Student: Which surface of the target, a SecB-like chaperone from Propionibacteriaceae, does this 68-residue minibinder cover?

Target: MSEMDLRMKAARVAGQADLRDIRTAALHAEVDFPPQPGSNLGYDLDSNFEFALPQDEGDLTVVMGQYTASLSVKEGDEKKEFARLGFTLMALYEVGTPQGDAFSHEELEAFVRTSGQFALYPYARETMSMLTTRLGVPNLTLPVLRVALDKDEVQRALD

Starting binder: RLRIGAAPGGEASPLGQIFGARMLIEAERDPKKKAELRQALREIAEEFKNDPDPEVRQEVRNSLRFLQ

Computed backbone of the complex, before any changes:
Amino acid sequence: MSEMDLRMKAARVAGQADLRDIRTAALHAEVDFPPQPGSNLGYDLDSNFEFALPQDEGDLTVVMGQYTASLSVKEGDEKKEFARLGFTLMALYEVGTPQGDAFSHEELEAFVRTSGQFALYPYARETMSMLTTRLGVPNLTLPVLRVALDKDEVQRALD
Amino acid sequence: RLRIGAAPGGEASPLGQIFGARMLIEAERDPKKKAELRQALREIAEEFKNDPDPEVRQEVRNSLRFLQ
């Protein structure tokens, strides 16, 4: 299947999808030591997305985003981790046509792997900002958003 | 990284299956479809009740309470 076919299937679903709810299923944060003021900080973000599709061609679809970040102090070429953050967000979509026709599993999968997961990113950015603020560490919202959210869009633009 | 979790045959983690099923059950309005989803969660909980990850085992226990 071509990438264009995948994107067309996802777009058909996205035009009929309504984001009904977002929930936090898990939230954790651990700080080993506070960084010194003015320290050169870095982070490593990882994300993983899963979804649940109803078997009976129902009109509900769930996307799960698992996000983890490792925060480090950089001194020269060395990195020392000082904090670990993580959270799991769940998005509930209502998906269906006005006629009540169901989308195929292929169409729903295309949606959740592309547009569906992107709806989570503003919430993930806010959750990361809230966690870093609560821990008293520098806010890391903007770089995380650009790296994590734009990868597929940047690749498409470069094609 | 993108992972796909779907029933049947997806690569969904045990936690993804548990959390997804519970959220679908709460949102479903059709009593017949809701009962089918509740049965699916029972099967998921049975499948992972002895999972080596203690977080998974805890969510299995939470799911059994949720189903009561």

Tutor: It covers a sheet's face and edge. The binder's first helix lies across the target's Val62, Met90 and Leu92, while its opening strand and the following loop run near target residues 49 to 55. All structures and binding effects here are computed, with no experimental measurements behind them.

Student: Does the E26S mutant show enhanced predicted affinity over the starting design?

Tutor: No, diminished. Binder Glu26, on the first helix, forms a salt bridge with target Arg23. Serine is short and uncharged, so losing that pairing is a likely cause, although the mutant's placement is uncertain.

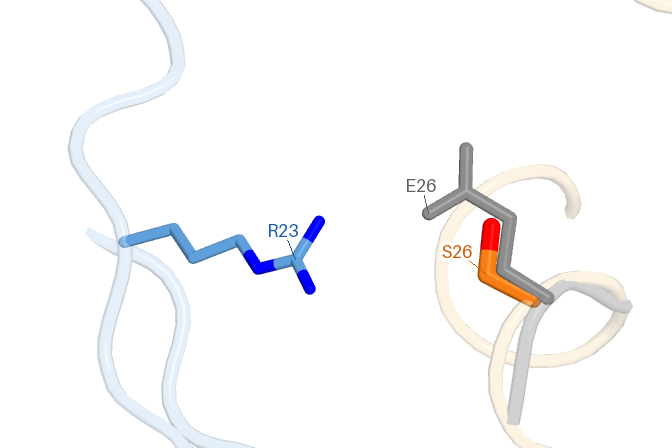
E26S near target Arg23, with the old side chain gray, the new one orange and target residues blue. Dashes in these pictures mark polar contacts in a single prediction; only those that persist from model to model count as bonds in the text.

Student: Tell me what A6D with M23F does to predicted affinity.

Tutor: It lowers it. Binder strand residue 6 only grazes target Phe51, before and after. Binder Phe23 meets the same target patch as Met23, including Val62, Met90 and Leu92. A rigid ring may fit less well than flexible methionine, but the contacts don't explain the drop or single out either mutation.

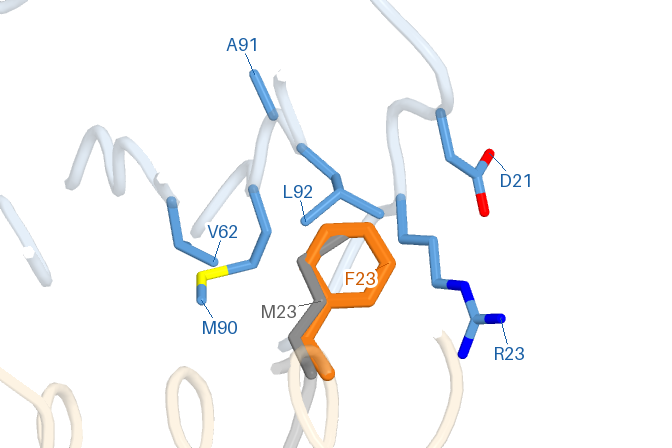
M23F with target Asp21, Arg23, Val62, Met90, Ala91 and Leu92.

Student: Claim: I4G is predicted to bind better than the best design so far. Agree or disagree?

Tutor: Disagree; it is predicted to bind far worse, and its position on the target is uncertain. Binder Ile4 only brushes target Phe51, but isoleucine favors a strand shape, whereas glycine is very flexible. The binder's strand may need that support.

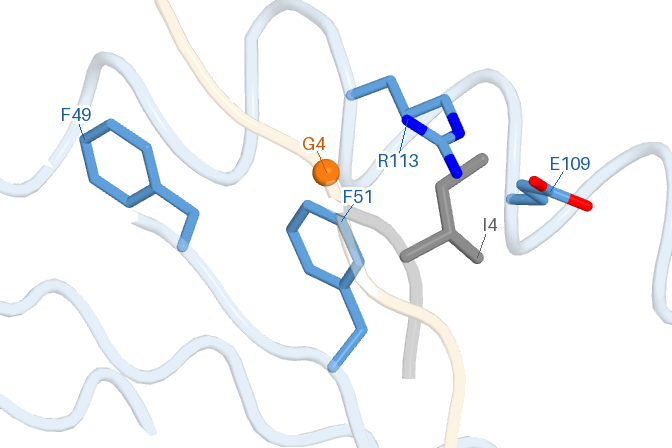
I4G with target Phe49, Phe51, Glu109 and Arg113.

Student: Say whether F19R hurts or helps predicted binding.

Tutor: It helps, so this becomes the best design so far. On the binder's helix, Arg19 rests against target Ala25 and Met90, as Phe19 does, and binder Ala12 gains contact with target Glu50. Arginine's long stem may preserve the packing while its charged tip faces water, though the contacts leave the gain largely unexplained.

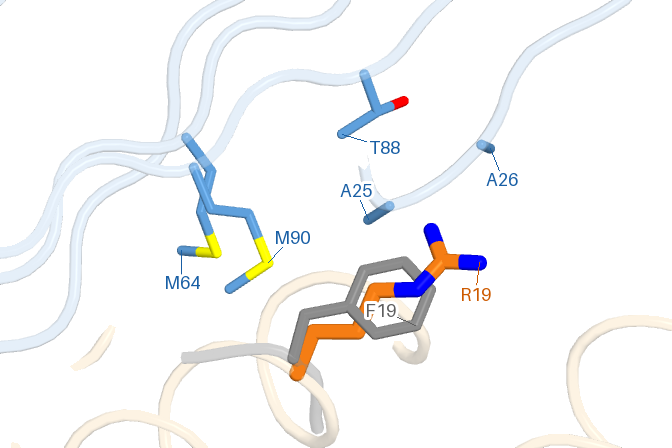
F19R with target Ala25, Ala26, Met64, Thr88 and Met90.

Student: Does R1D with A6S enhance predicted affinity over the best design so far?

Tutor: No, it is comparable, and neither is kept. At the binder's tip, Arg1 packs and forms a backbone hydrogen bond with target Gln55, which Asp1 only skims. Binder residue 6 bonds to target Arg113 through its backbone, which serine does just as alanine does.

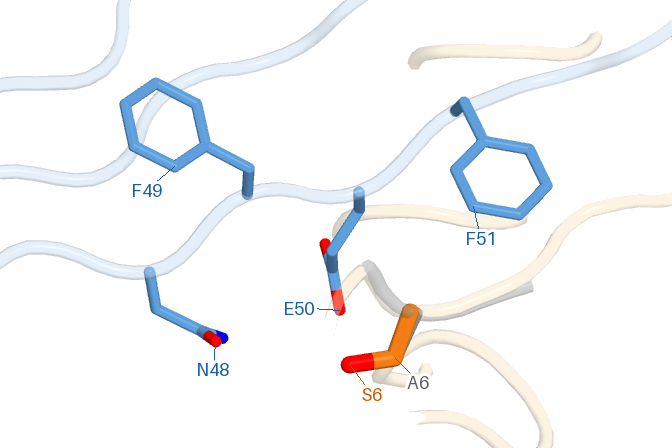
A6S with target Asn48, Phe49, Glu50 and Phe51.

Student: What does G16K with R29Y do to predicted affinity?

Tutor: It lowers it sharply, leaving no reliable placement. Binder Gly16, in the helix, lies close to target Glu50 and Met64, where lysine may lack room. Binder Arg29, in a loop, sits near the like-charged target Arg20 but pairs with target Glu94, a salt bridge tyrosine cannot make. Either mutation could be responsible.

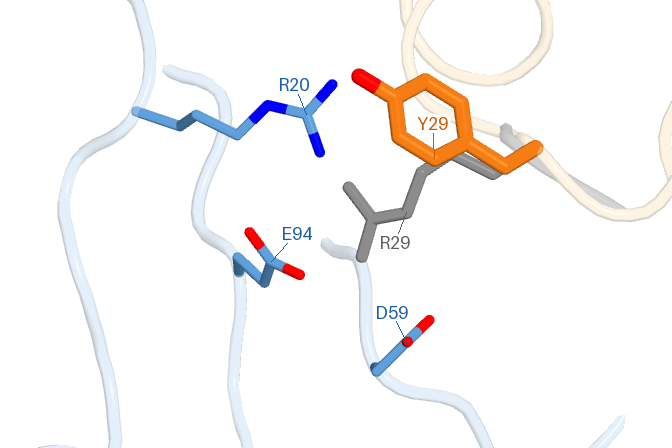
R29Y laid onto the earlier design's pose, with target Arg20, Asp59 and Glu94.

Student: Claim: P8S with G20A improves predicted binding. Do you agree?

Tutor: Agree, it is predicted to bind better, and both carry forward. Binder Gly20 hardly reaches the sheet, whereas Ala20 nestles against target Met64. Binder loop residue 8 stays marginal, near target Arg113. The gain comes despite losing binder Arg1's backbone pairing with target Gln55, Leu24's contact with target Ala52 and Arg29's bridge to target Glu94. Alanine plausibly fills a gap and steadies the helix, but its share isn't isolated.

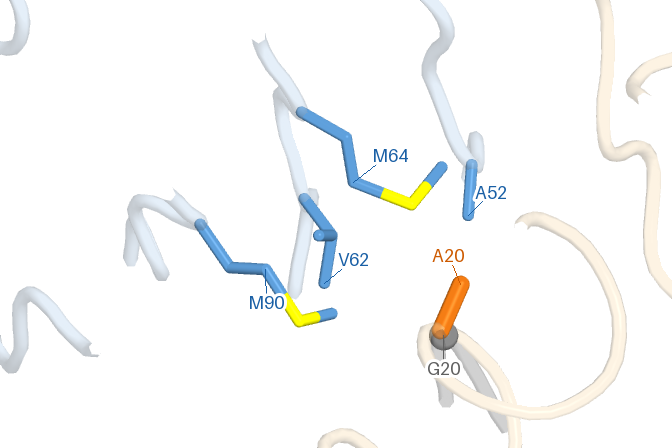
G20A with target Ala52, Val62, Met64 and Met90.

Student: Does R19A hurt or help predicted binding?

Tutor: It hurts greatly. Binder Ala19 still touches target Met90 but no longer reaches target Ala25. Phenylalanine and arginine both span the two, suggesting that this position needs reach.

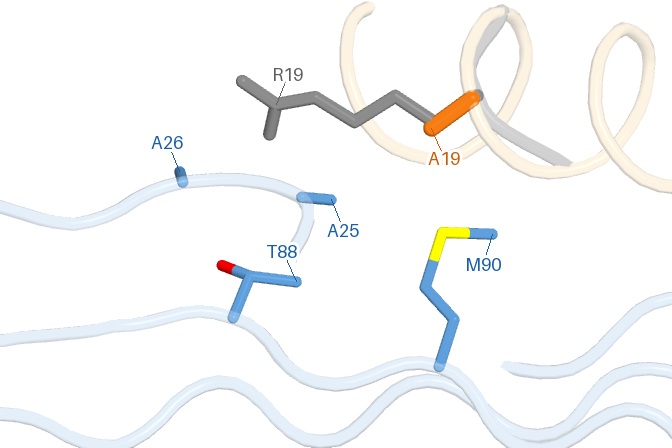
R19A with target Ala25, Ala26, Thr88 and Met90.

Student: Does the A20V mutant show enhanced predicted affinity over the best design so far?

Tutor: No, diminished. Binder Val20 meets target Ala52, Val62 and Met90 in place of Met64, which binder Arg19 now touches. Wider contact need not mean a better fit: branched valine may shift the helix, and it suits helices less well than alanine.

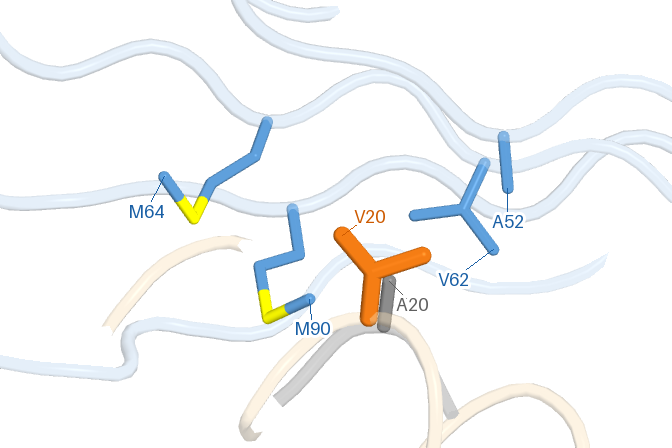
A20V with target Ala52, Val62, Met64 and Met90.

Student: Tell me what A20W does to predicted affinity.

Tutor: It lowers it greatly, and the mutant cannot be placed with confidence. Binder Ala20 fits against target Met64 with just a methyl group. Given the valine result, the space probably cannot take tryptophan's large rings.

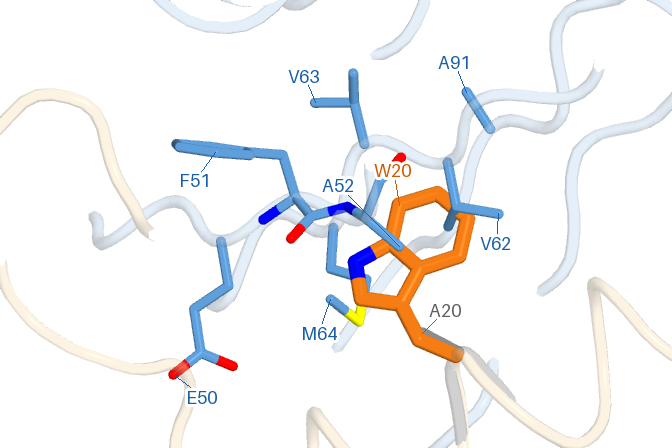
A20W laid onto the earlier design's pose, with target Glu50, Phe51, Ala52, Val62, Val63, Met64 and Ala91.

Student: Claim: A12D is a better predicted binder than the best design so far. Agree or disagree?

Tutor: Disagree; it is predicted to bind far worse, with no dependable arrangement on the target. Binder Ala12, in the loop before the helix, lies against target Glu50. Aspartate would put one negative charge beside another, so repulsion is plausible.

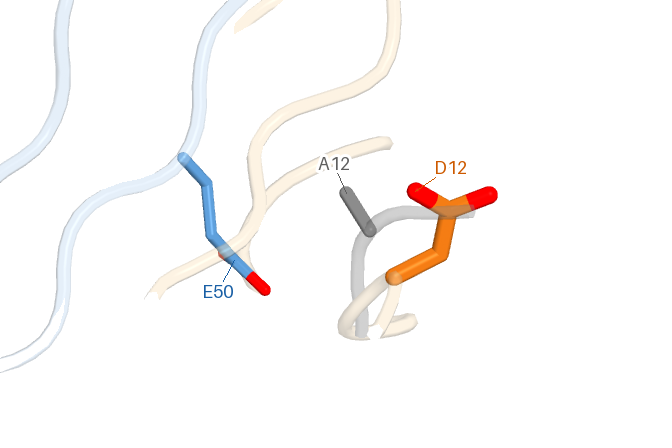
A12D laid onto the earlier design's pose, with target Glu50.

Student: Say whether L2Q with R3Q hurts or helps predicted binding.

Tutor: The pair hurts. Binder strand residue 2 stays peripheral, near target Leu53 and Gln55. Binder Gln3 keeps Arg3's backbone bond to target Leu53, but trades packing there and a salt bridge with target Glu109 for contact with target Gln55 and a hydrogen bond to target His105. The lost charge may matter, though L2Q could contribute.

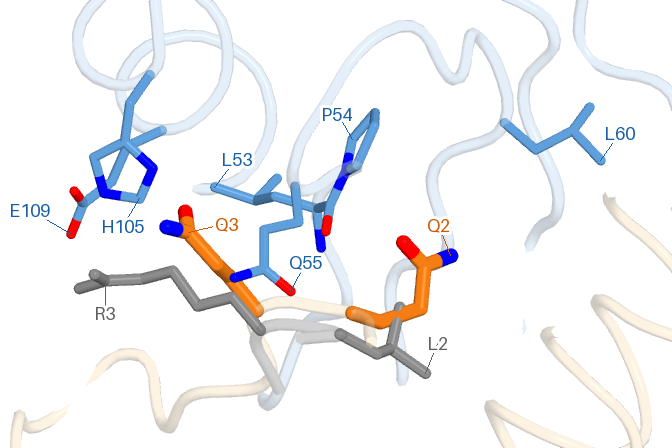
R3Q and L2Q with target Leu53, Pro54, Gln55, Leu60, His105 and Glu109.

Student: Does A12K with S13Q enhance predicted affinity?

Tutor: No, it is greatly diminished. Binder Lys12 makes no salt bridge with target Glu50 and touches it less than alanine does. Binder Gln13 keeps the backbone bond to Glu50 and leans against it, but loses Ser13's side-chain hydrogen bond. Binder Glu36 also comes near the like-charged target Asp56. This loop seems to need small residues, though the mutations' effects can't be separated.

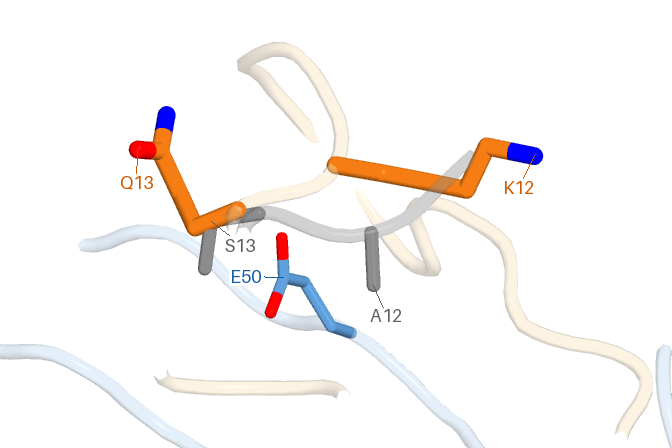
S13Q and A12K with target Glu50.

Student: What does L2T do to predicted affinity?

Tutor: It lowers it. Binder Leu2 only skims target Leu53 and Gln55, while Thr2 sits against target Ala52, and binder Arg29 regains its bridge to target Glu94. Those contacts don't explain the loss; perhaps leucine supports the binder's own fold.

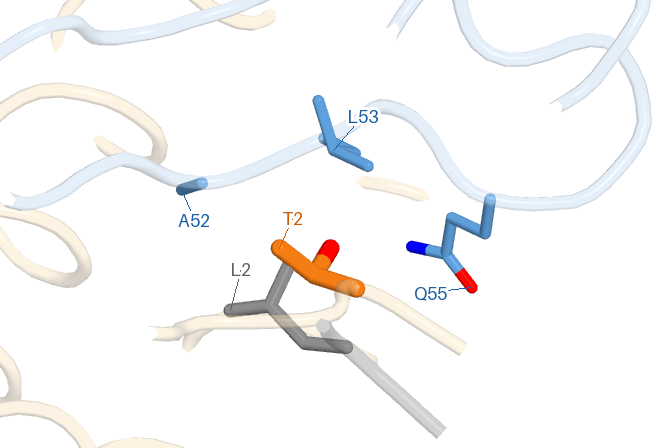
L2T with target Ala52, Leu53 and Gln55.

Student: Claim: R3Q with A6I improves predicted binding. Do you agree?

Tutor: Disagree; predicted binding is worse. Binder Gln3 keeps the backbone link to target Leu53 and hydrogen bonds to target Gln55 and His105, but again loses the Glu109 bridge. Binder Ile6, unlike the loosely touching alanine, presses against target Glu50 and bonds through its backbone to target Arg113. Both mutants carrying R3Q fall behind, which points toward arginine without isolating it.

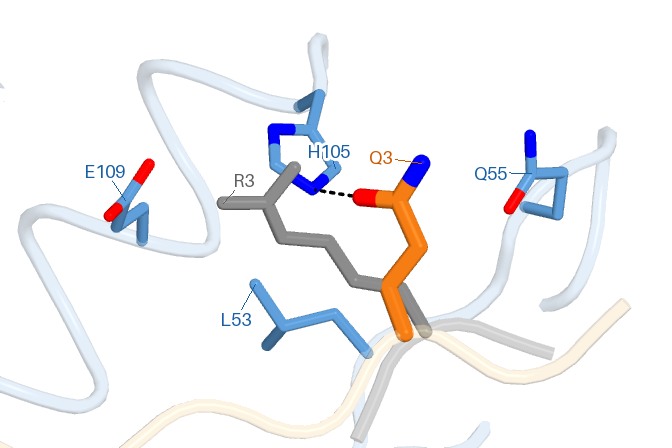
R3Q with target Leu53, Gln55, His105 and Glu109.

Student: Does R1D with E36A hurt or help predicted binding?

Tutor: It helps, and both are kept. Binder Asp1 gives up Arg1's remaining backbone hydrogen bond to target Gln55. Binder residue 36, on the second helix, has no lasting target contact either way, so the contacts don't explain the gain. Glu36 lies near target Asp56 in some earlier designs, so removing its charge may ease repulsion, but neither mutation is tried alone.

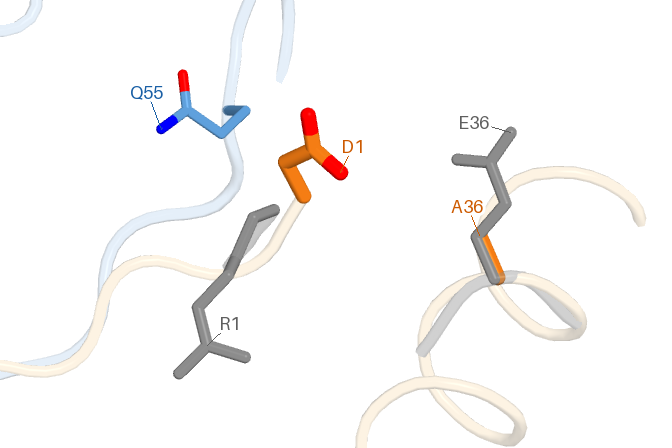
R1D and E36A with target Gln55.

Student: Does A6S with S13T enhance predicted affinity over the best design so far?

Tutor: No, diminished. Binder Ser6 gains a backbone bond to target Arg113. Binder Thr13 keeps serine's hydrogen bonding to target Glu50 and adds packing there. Its extra methyl may crowd the loop, but the contacts show no clear cause, and A6S may share the responsibility.

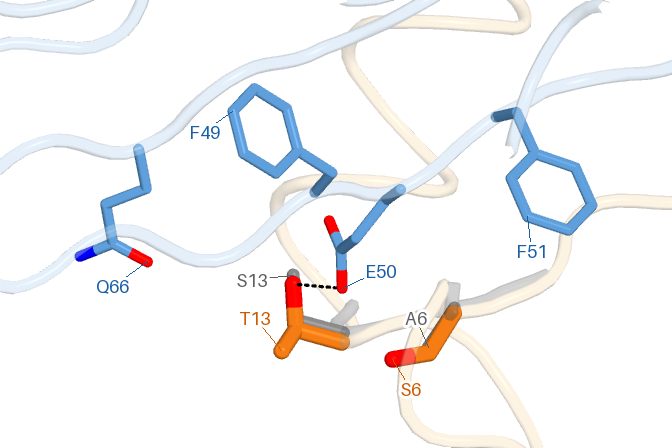
A6S and S13T with target Phe49, Glu50, Phe51 and Gln66.

Student: Which design comes out best overall?

Tutor: The one carrying R1D, P8S, F19R, G20A and E36A. It is predicted to bind far better than the start, and its interface is modelled with confidence.

Its sequence is: DLRIGAASGGEASPLGQIRAARMLIEAERDPKKKAALRQALREIAEEFKNDPDPEVRQEVRNSLRFLQ

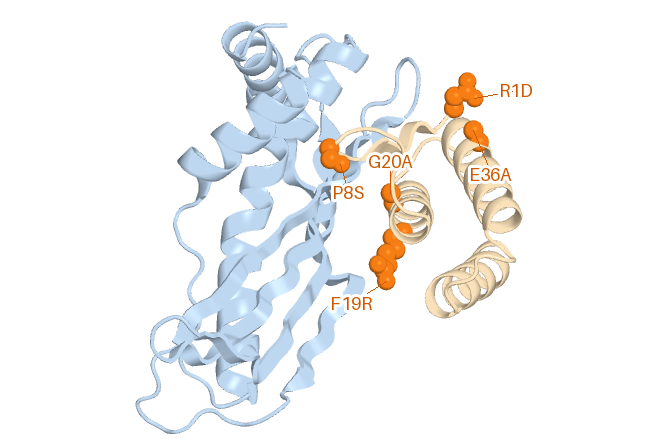
The whole final complex, with the target pale blue, the binder pale orange and side chains that differ from the start as orange spheres.

Student: What does this target want from a binder?

Tutor: The predictions favor a strand along the sheet's edge, with the backbones of binder Arg3, Gly5 and Ala7 pairing with target Leu53, Phe51 and Phe49. Keep hydrophobic Leu2 and Ile4 in that strand, and probably arginine at 3, although its bridge to target Glu109 is not evident in the final model. Beside target Glu50, they favor small binder residues: alanine at 12 and hydrogen-bonding serine at 13.

On the binder's helix, they favor long arginine at 19 across target Ala25 and Met90, and small alanine at 20 against target Met64. Binder Met23, Leu24 and Ala27 cover the hydrophobic patch of target Leu60, Val62, Met90 and Leu92, while acidic binder Glu26 pairs with target Arg23.

In the binder, the predictions argue against glycine at 4, a negative charge at 12, a short side chain at 19, anything bulkier than alanine at 20 and losing the charge at 26.